# Mutating a minibinder against an Eggerthella acyltransferase

The target was an acyltransferase from Eggerthella, or possibly one domain of it. Its binding site combined an exposed β-strand with neighboring helices and loops bearing nonpolar side chains. The starting design, an 85-residue minibinder, paired its second strand with the target strand and laid two helices against the adjacent surface.

Target sequence: MYGRLSRYASEYGKHDEADVYRFIQDCFTAFMEASGIDFEVAGADNIPLKGGFVLYPNHQSFLDIPAVVLGCPRPIAAVMKKELASMPVVKQLAAATGSHCLDREDDKQAIKVIRDVSAEVKAGRGYLVFPEGTRSRTGELLNFKAGSFKCVTRAKRPIVPVAIEGTRDALSSSSSSPWCIRTHFLEPIAFEHYEPMSSREIAGEVKSRIAAQRSKASSCSRITEDALER

Starting binder sequence: MSYGLEQVGPNIYRYRFDRELVSKDKRIFFRLYYRMITEGSPEPVNTFLRLLEDANSGKISIAEALRIFLKAVKKWEEEKRKKEQ

Backbone model:
Amino acid sequence: MYGRLSRYASEYGKHDEADVYRFIQDCFTAFMEASGIDFEVAGADNIPLKGGFVLYPNHQSFLDIPAVVLGCPRPIAAVMKKELASMPVVKQLAAATGSHCLDREDDKQAIKVIRDVSAEVKAGRGYLVFPEGTRSRTGELLNFKAGSFKCVTRAKRPIVPVAIEGTRDALSSSSSSPWCIRTHFLEPIAFEHYEPMSSREIAGEVKSRIAAQRSKASSCSRITEDALER
Amino acid sequence: MSYGLEQVGPNIYRYRFDRELVSKDKRIFFRLYYRMITEGSPEPVNTFLRLLEDANSGKISIAEALRIFLKAVKKWEEEKRKKEQ
Repeated sequence: MYGRLSRYASEYGKHDEADVYRFIQDCFTAFMEASGIDFEVAGADNIPLKGGFVLYPNHQSFLDIPAVVLGCPRPIAAVMKKELASMPVVKQLAAATGSHCLDREDDKQAIKVIRDVSAEVKAGRGYLVFPEGTRSRTGELLNFKAGSFKCVTRAKRPIVPVAIEGTRDALSSSSSSPWCIRTHFLEPIAFEHYEPMSSREIAGEVKSRIAAQRSKASSCSRITEDALER
Repeated sequence: MSYGLEQVGPNIYRYRFDRELVSKDKRIFFRLYYRMITEGSPEPVNTFLRLLEDANSGKISIAEALRIFLKAVKKWEEEKRKKEQ
């Protein structure tokens, strides 16, 4: 597992992207199984069949990346913090997918990352970008950074809001009963819809849609238990 | 579909696993790993990866891997506590 991941990381661009992505999904599935975490995906049909797109989820846990990747039927790369990308397993995952790391202290580097990601999205690639910039310690939505939406607005591609639930407490809870997390890919916001909007307006719209979805779901673990009756 | 999702409602899919196939020791081992990764130290992460490889190859049991990892975590926590006074 780790040896094969390290090879994909060192050989980026030399393997079929779909094969690499499936291997990463298999690794994340094994982690969820070993950790005792059930996992739900809603709205996977909202992922565009072709062309680039950017996923904008809320952020509350390191499990948010696996939660999105496991549910997304198309290969995606991520923009992640420099310090996270330096960790052994995470470093290999970032390299294997061609993900970008963001240096919070280097504005010129951040601008370059946004332009590179935008060019890749325009060329047909899917991306995961956390608009909060950091994970929420309380589970409450943080303000969305308008600048992070330049990744998609420069590319003129769909925005896919993503509501993530249950990841904050999934592994920090006691060793009691299994926990369920949920990833909901919301209806895409097409370029034609957001073209007249400022980045601040786009950030507000995406946050509003995520908040509305999360209030409907109430609790992923409780909803999952009810659904198991059938 | 391609990675074991099961449809449980309109446009809703779930990964489901057999809890009897995952030992308590394995579950604790992986959950302890997650805790250490959130604390950002590479040393416990490297220890976890080595122990996981040894357990997967059959060199040690998962129970032995957990015992060794718990020792390492306890040592790390004691060292952290001393530095914080």

Every structure and every verdict on binding here came from a prediction, not a measurement. Each mutant was compared with the parent sequence, meaning the best design up to that point. All mutations were in the binder.

## 1. S to A at position 41

Binder S41 sat in a loop and made no lasting contact with the target. Alanine was predicted to strengthen binding greatly, and this mutant became the parent sequence.

A41 only grazed target M87, but binder P42 replaced I37 in packing against that methionine. The benefit may have come from how the loop settled rather than from the methyl group's own contact.

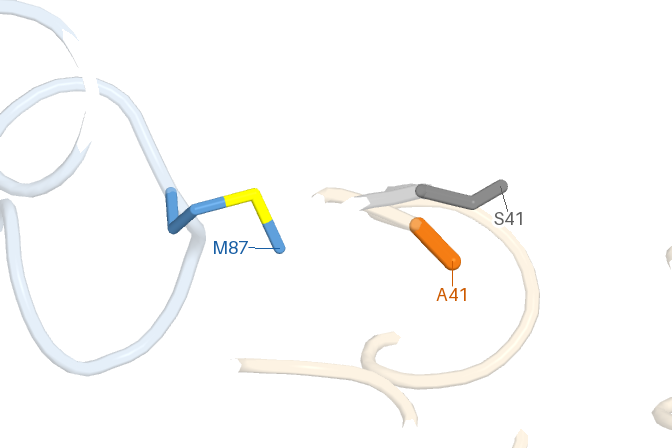
S to A at position 41, with the old side chain in gray, the new one in orange and target M87 in blue. Here and below, any dashes link polar atoms that lie close in one sampled model; only those that persist from model to model count as bonds in the text.

## 2. K to L at position 26

K26, in the binder's first helix, rested against target A34. The leucine mutant ranked far lower and was dropped.

L26 still met A34, and binder R31 gained packing against target S35, so the contacts did not explain the loss.

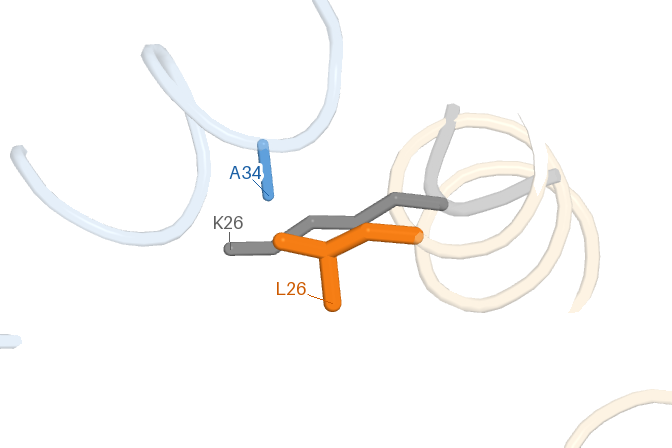
K to L at position 26, beside target A34.

## 3. N to L at position 11 and I to P at position 12

Binder N11, just before the pairing strand, hydrogen-bonded to target G43 and D45, while I12 lay against target E40. The calculation strongly disfavored the pair, and neither mutation was kept.

L11 lost those bonds and merely brushed target V41, and P12 met target A42. Leucine has no polar side chain, and proline lacks a backbone NH and fits strands poorly, so either could have been responsible.

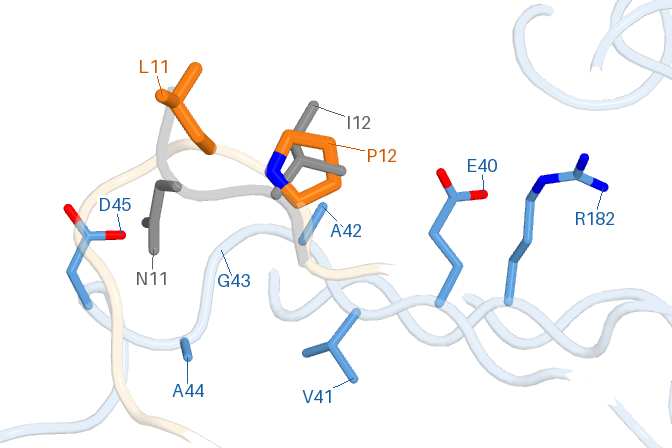
N to L at position 11 and I to P at position 12, along target E40 through D45.

## 4. Y to K at position 15 and R to H at position 19

Binder Y15 paired its backbone with target F39 and packed against it. In the following loop, R19 formed a salt bridge with target D38 and contacted G36 and P178. Predicted binding improved, and both mutations entered the parent sequence.

K15 preserved the F39 contacts, while H19 hydrogen-bonded to D38 and lay against G36 and P178. Binder Y3 and L5 also reached F39, perhaps using room left by the tyrosine ring. Neither mutation could be credited alone.

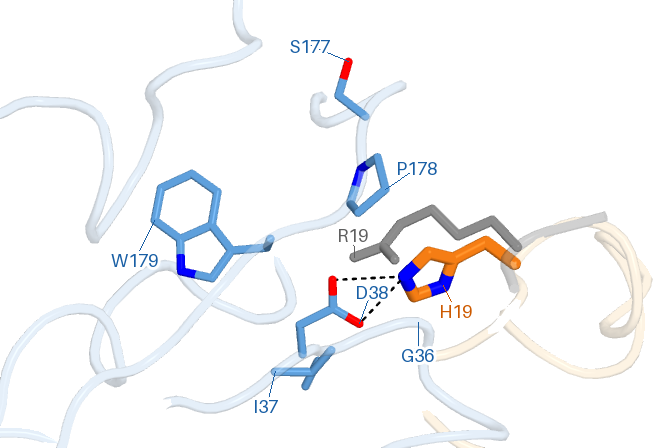
R to H at position 19, near target G36, D38 and P178.

## 5. F to H at position 17 and A to Y at position 41

Binder loop residue F17 nestled among target T29, M32, E33, I37, D38 and F39, whereas A41 lightly touched target M87. This mutant was expected to be a much weaker binder and was set aside.

H17 made hydrogen bonds to the target backbone but packed against only M32 and E33, and Y41 found no stable partner. Lost nonpolar packing was a plausible cause, though a bulky residue at position 41 may also have hurt.

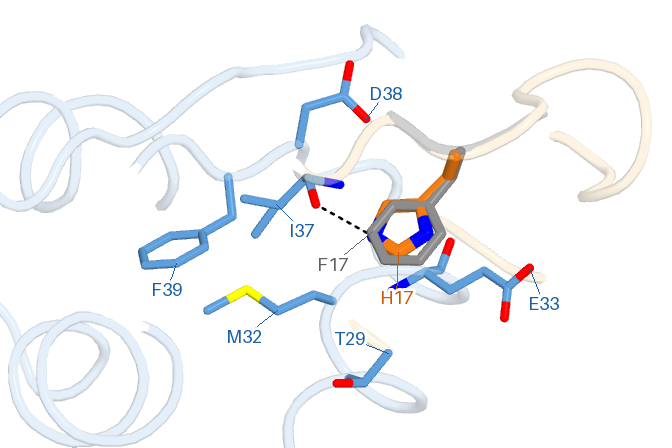
F to H at position 17, among target T29, M32, E33, I37, D38 and F39.

## 6. H to G at position 19

Binder H19 touched target G36 and P178 and hydrogen-bonded to D38. With glycine, predicted binding was sharply reduced, so histidine stayed.

G19 held none of those contacts. Removing the side chain probably cost the loop an anchor and made it more flexible.

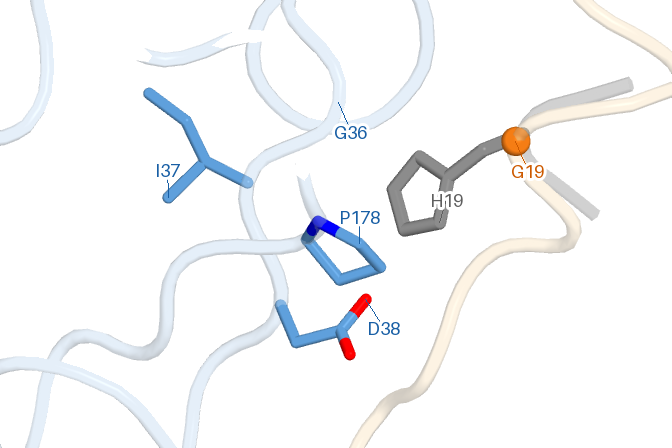
H to G at position 19, with target G36, I37, D38 and P178.

## 7. F to L at position 30

From the first helix, binder F30 pressed against target F31 and A34. Leucine was heavily disfavored by the calculation and was not retained.

L30 reached the same residues. Its smaller, branched side chain probably covered them less well than a flat aromatic ring, since having the same partners does not guarantee the same fit.

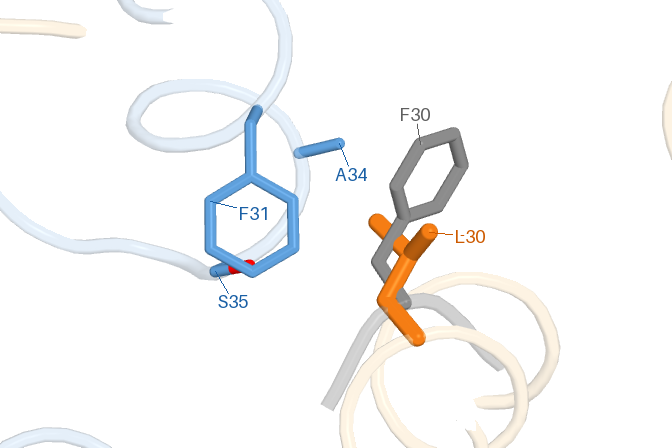
F to L at position 30, facing target F31, A34 and S35.

## 8. S to P at position 2

Near the binder's N-terminus, S2 hydrogen-bonded to target R22. The proline mutant ranked higher and became the parent sequence.

P2 packed against target A44 and G71. Binder Y3 moved from target F39 and L70 to hydrogen-bond with D26, and binder L5 gained contact with target V41. The rigid proline may have steered this terminal loop into a better-fitting arrangement.

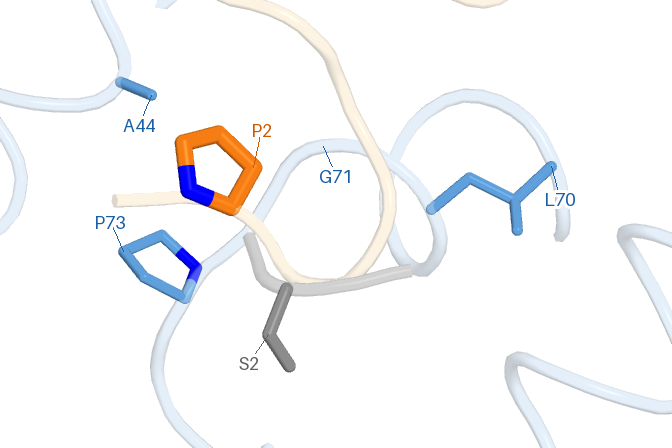
S to P at position 2, with the old binder laid onto the new pose near target A44, L70, G71 and P73.

## 9. L to K at position 21

Binder L21 occupied a loop with no persistent target contact. Lysine left predicted binding essentially unchanged, and the parent sequence kept leucine.

K21 did not engage the target either, which probably explains why the added charge mattered so little.

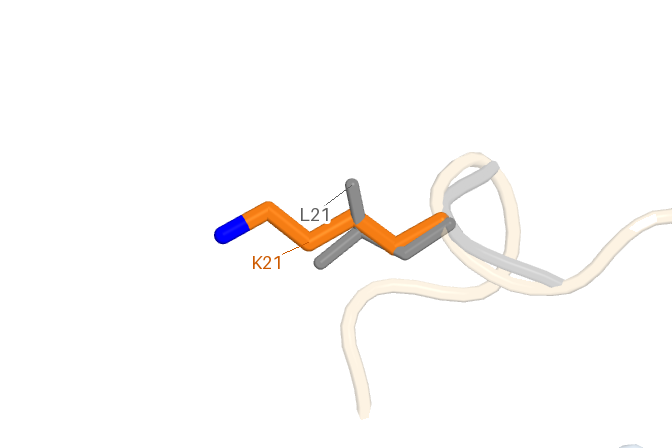
L to K at position 21, with no target residue near enough to be drawn.

## 10. K to F at position 15 and V to L at position 22

Binder K15 paired with target F39, and loop residue V22 sat against target E33 and A34. Together, the mutations were predicted to weaken binding greatly, and both were discarded.

F15 kept the pairing and added target T29, while L22 lost E33. Binder P2 and Y13 also lost their packing against target A44. The larger side chains may have shifted the binder, but their separate effects were unresolved.

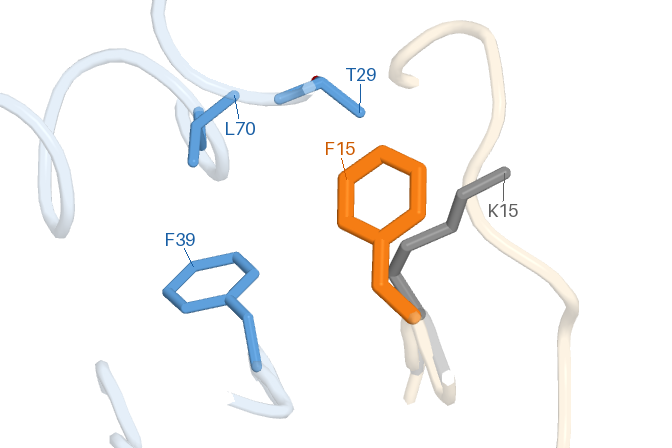
K to F at position 15, near target T29, F39 and L70.

## 11. Y to Q at position 3

Binder Y3 lay along target helix residues R22, Q25 and D26, hydrogen-bonding to D26. The glutamine mutant ranked lower, so tyrosine remained.

Q3 touched and hydrogen-bonded to R22 but gave up Q25 and D26. The broad tyrosine ring likely spanned this helix better.

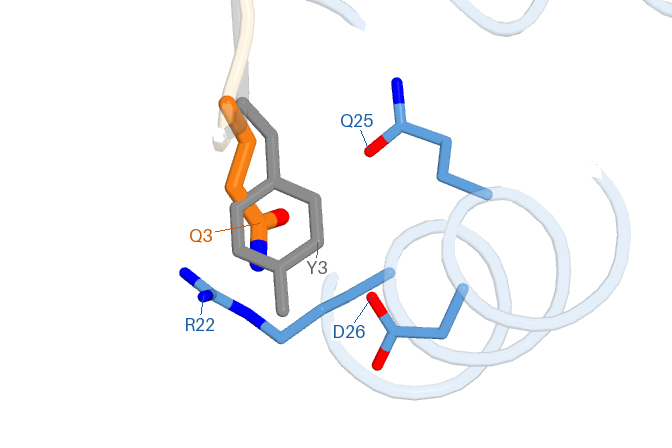
Y to Q at position 3, beside target R22, Q25 and D26.

## 12. F to Y at position 17

Binder F17 was surrounded by target T29, M32, E33, I37 and F39. Adding a hydroxyl reduced predicted binding by a wide margin, and the parent sequence stood.

Y17 hydrogen-bonded to the T29 backbone but lost F39, and binder R31 stopped packing against target L171. Accommodating a polar group probably displaced the ring within this largely nonpolar pocket.

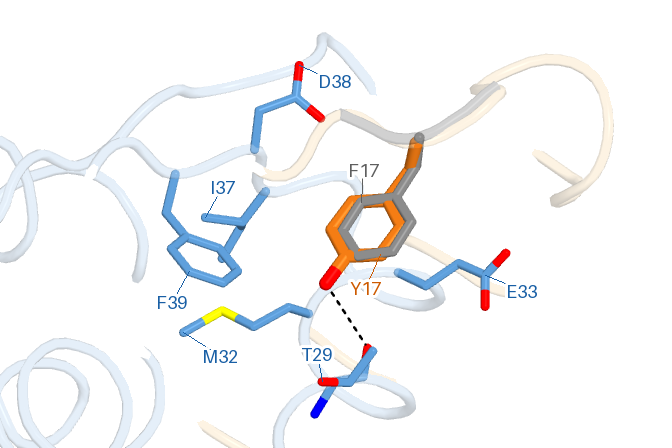
F to Y at position 17, among target T29, M32, E33, I37, D38 and F39.

## 13. F to H at position 17

Binder F17, in that same pocket, was now changed to histidine with no accompanying mutation. The calculation disfavored this mutant, and it was not carried forward.

H17 hydrogen-bonded to the backbone of target I37 but packed against only E33. As with tyrosine, a new polar bond apparently could not make up for lost packing. The larger drop in mutant 5 suggested an added cost from Y41, although the parent sequences differed.

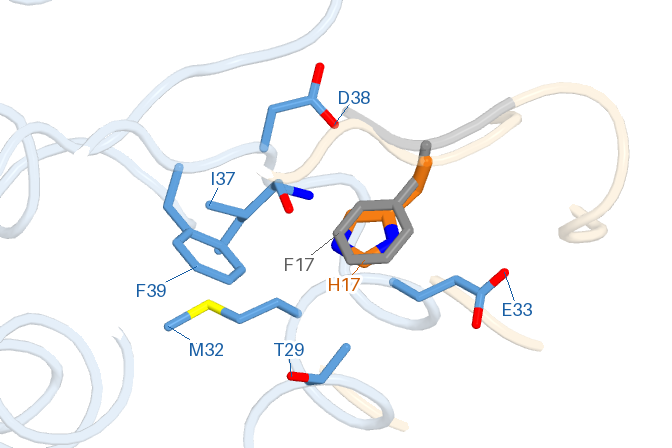
F to H at position 17, with target T29, M32, E33, I37, D38 and F39.

## 14. H to Y at position 19

Binder H19 combined packing against target G36 and P178 with a hydrogen bond to D38. The tyrosine mutant was expected to be a weaker binder, so histidine was retained.

Y19 extended its packing to target S176 and S177 but lost the D38 bond. Arginine and histidine had both engaged D38, whereas glycine and tyrosine did not, suggesting that this polar link mattered more than extra coverage.

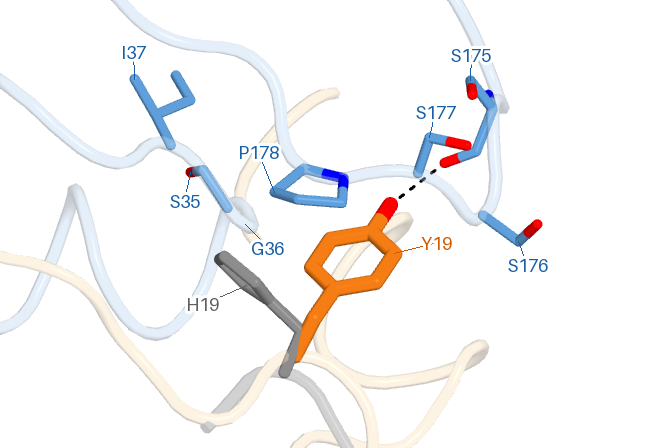
H to Y at position 19, near target G36, S176, S177 and P178.

## 15. T to V at position 38

T38, in the binder's first helix, leaned on target F62. Valine ranked about level with the parent sequence and was not adopted.

The similarly shaped V38 kept that contact, so the threonine hydroxyl seemed dispensable. A hydrogen bond from binder N11 to target N46 disappeared, as it had in mutants 10 through 14, making its loss an unlikely explanation for their lower ranks.

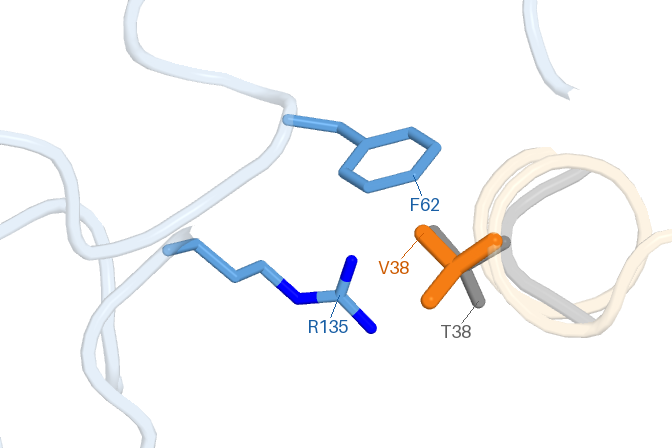
T to V at position 38, with target F62 and R135.

## 16. R to K at position 14

On the pairing strand, binder R14 formed a salt bridge with target E40. Lysine was predicted to weaken binding, and arginine stayed.

K14 kept the salt bridge, but binder Y34 lost hydrogen bonds to target S61 and the L63 backbone. Charge alone seemed insufficient, and arginine's longer reach and flat guanidinium group may have supported a better overall pose.

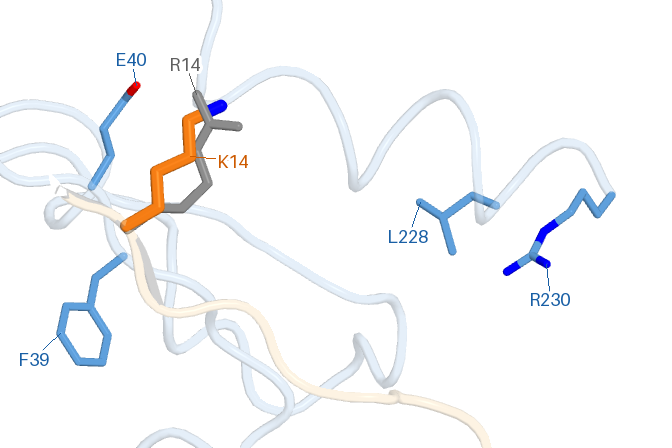
R to K at position 14, near target F39, E40, L228 and R230.

## 17. R to K at position 27 and G to L at position 40

Binder R27, in the first helix, rested on target S35, while loop residue G40 skimmed target M87. Predicted binding was about the same, and neither mutation was taken up.

K27 made only glancing contacts, whereas L40 packed against target E83, L84 and M87. A loss and a gain may have canceled, or both changes may have mattered little.

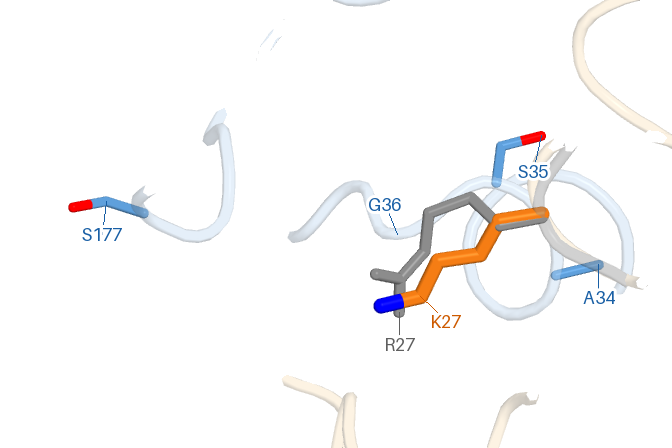
R to K at position 27, beside target A34, S35, G36 and S177.

## The highest-ranked design

Mutant 8 was the best overall. It carried S to P at position 2, Y to K at position 15, R to H at position 19 and S to A at position 41. It ranked far higher than the start, and its interface was predicted with confidence.

Final binder sequence: MPYGLEQVGPNIYRKRFDHELVSKDKRIFFRLYYRMITEGAPEPVNTFLRLLEDANSGKISIAEALRIFLKAVKKWEEEKRKKEQ

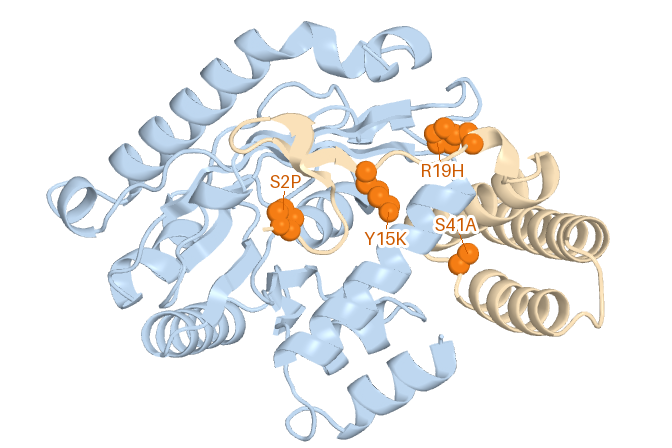
The final complex, with the target in pale blue, the binder in pale orange and side chains that differ from the start as orange spheres.

## What the predictions favored for this target

The favored interface rested on backbone pairing of binder N11, Y13 and K15 with target G43, V41 and F39. Around that strand, the predictions preferred arginine at binder position 14 opposite target E40, phenylalanine at 17 in the pocket by target M32, and a side chain at 19, such as histidine, able to bond with target D38.

In the binder's first helix, phenylalanine was preferred over leucine at position 30. Binder Y33 and Y34 also covered target F31, although neither was varied. In the loops, proline at 2, tyrosine at 3 and a small alanine at 41 were favored, while positions 21 and 38 tolerated the substitutions tried.

The predictions argued against polar rings at position 17, glycine or tyrosine at 19, lysine at 14 and leucine at 26. They also disfavored L11 with P12, and F15 with L22, each tested only as a pair. An added hydrogen bond or a wider contact patch tended not to help when it cost the packing at position 17 or the link to target D38.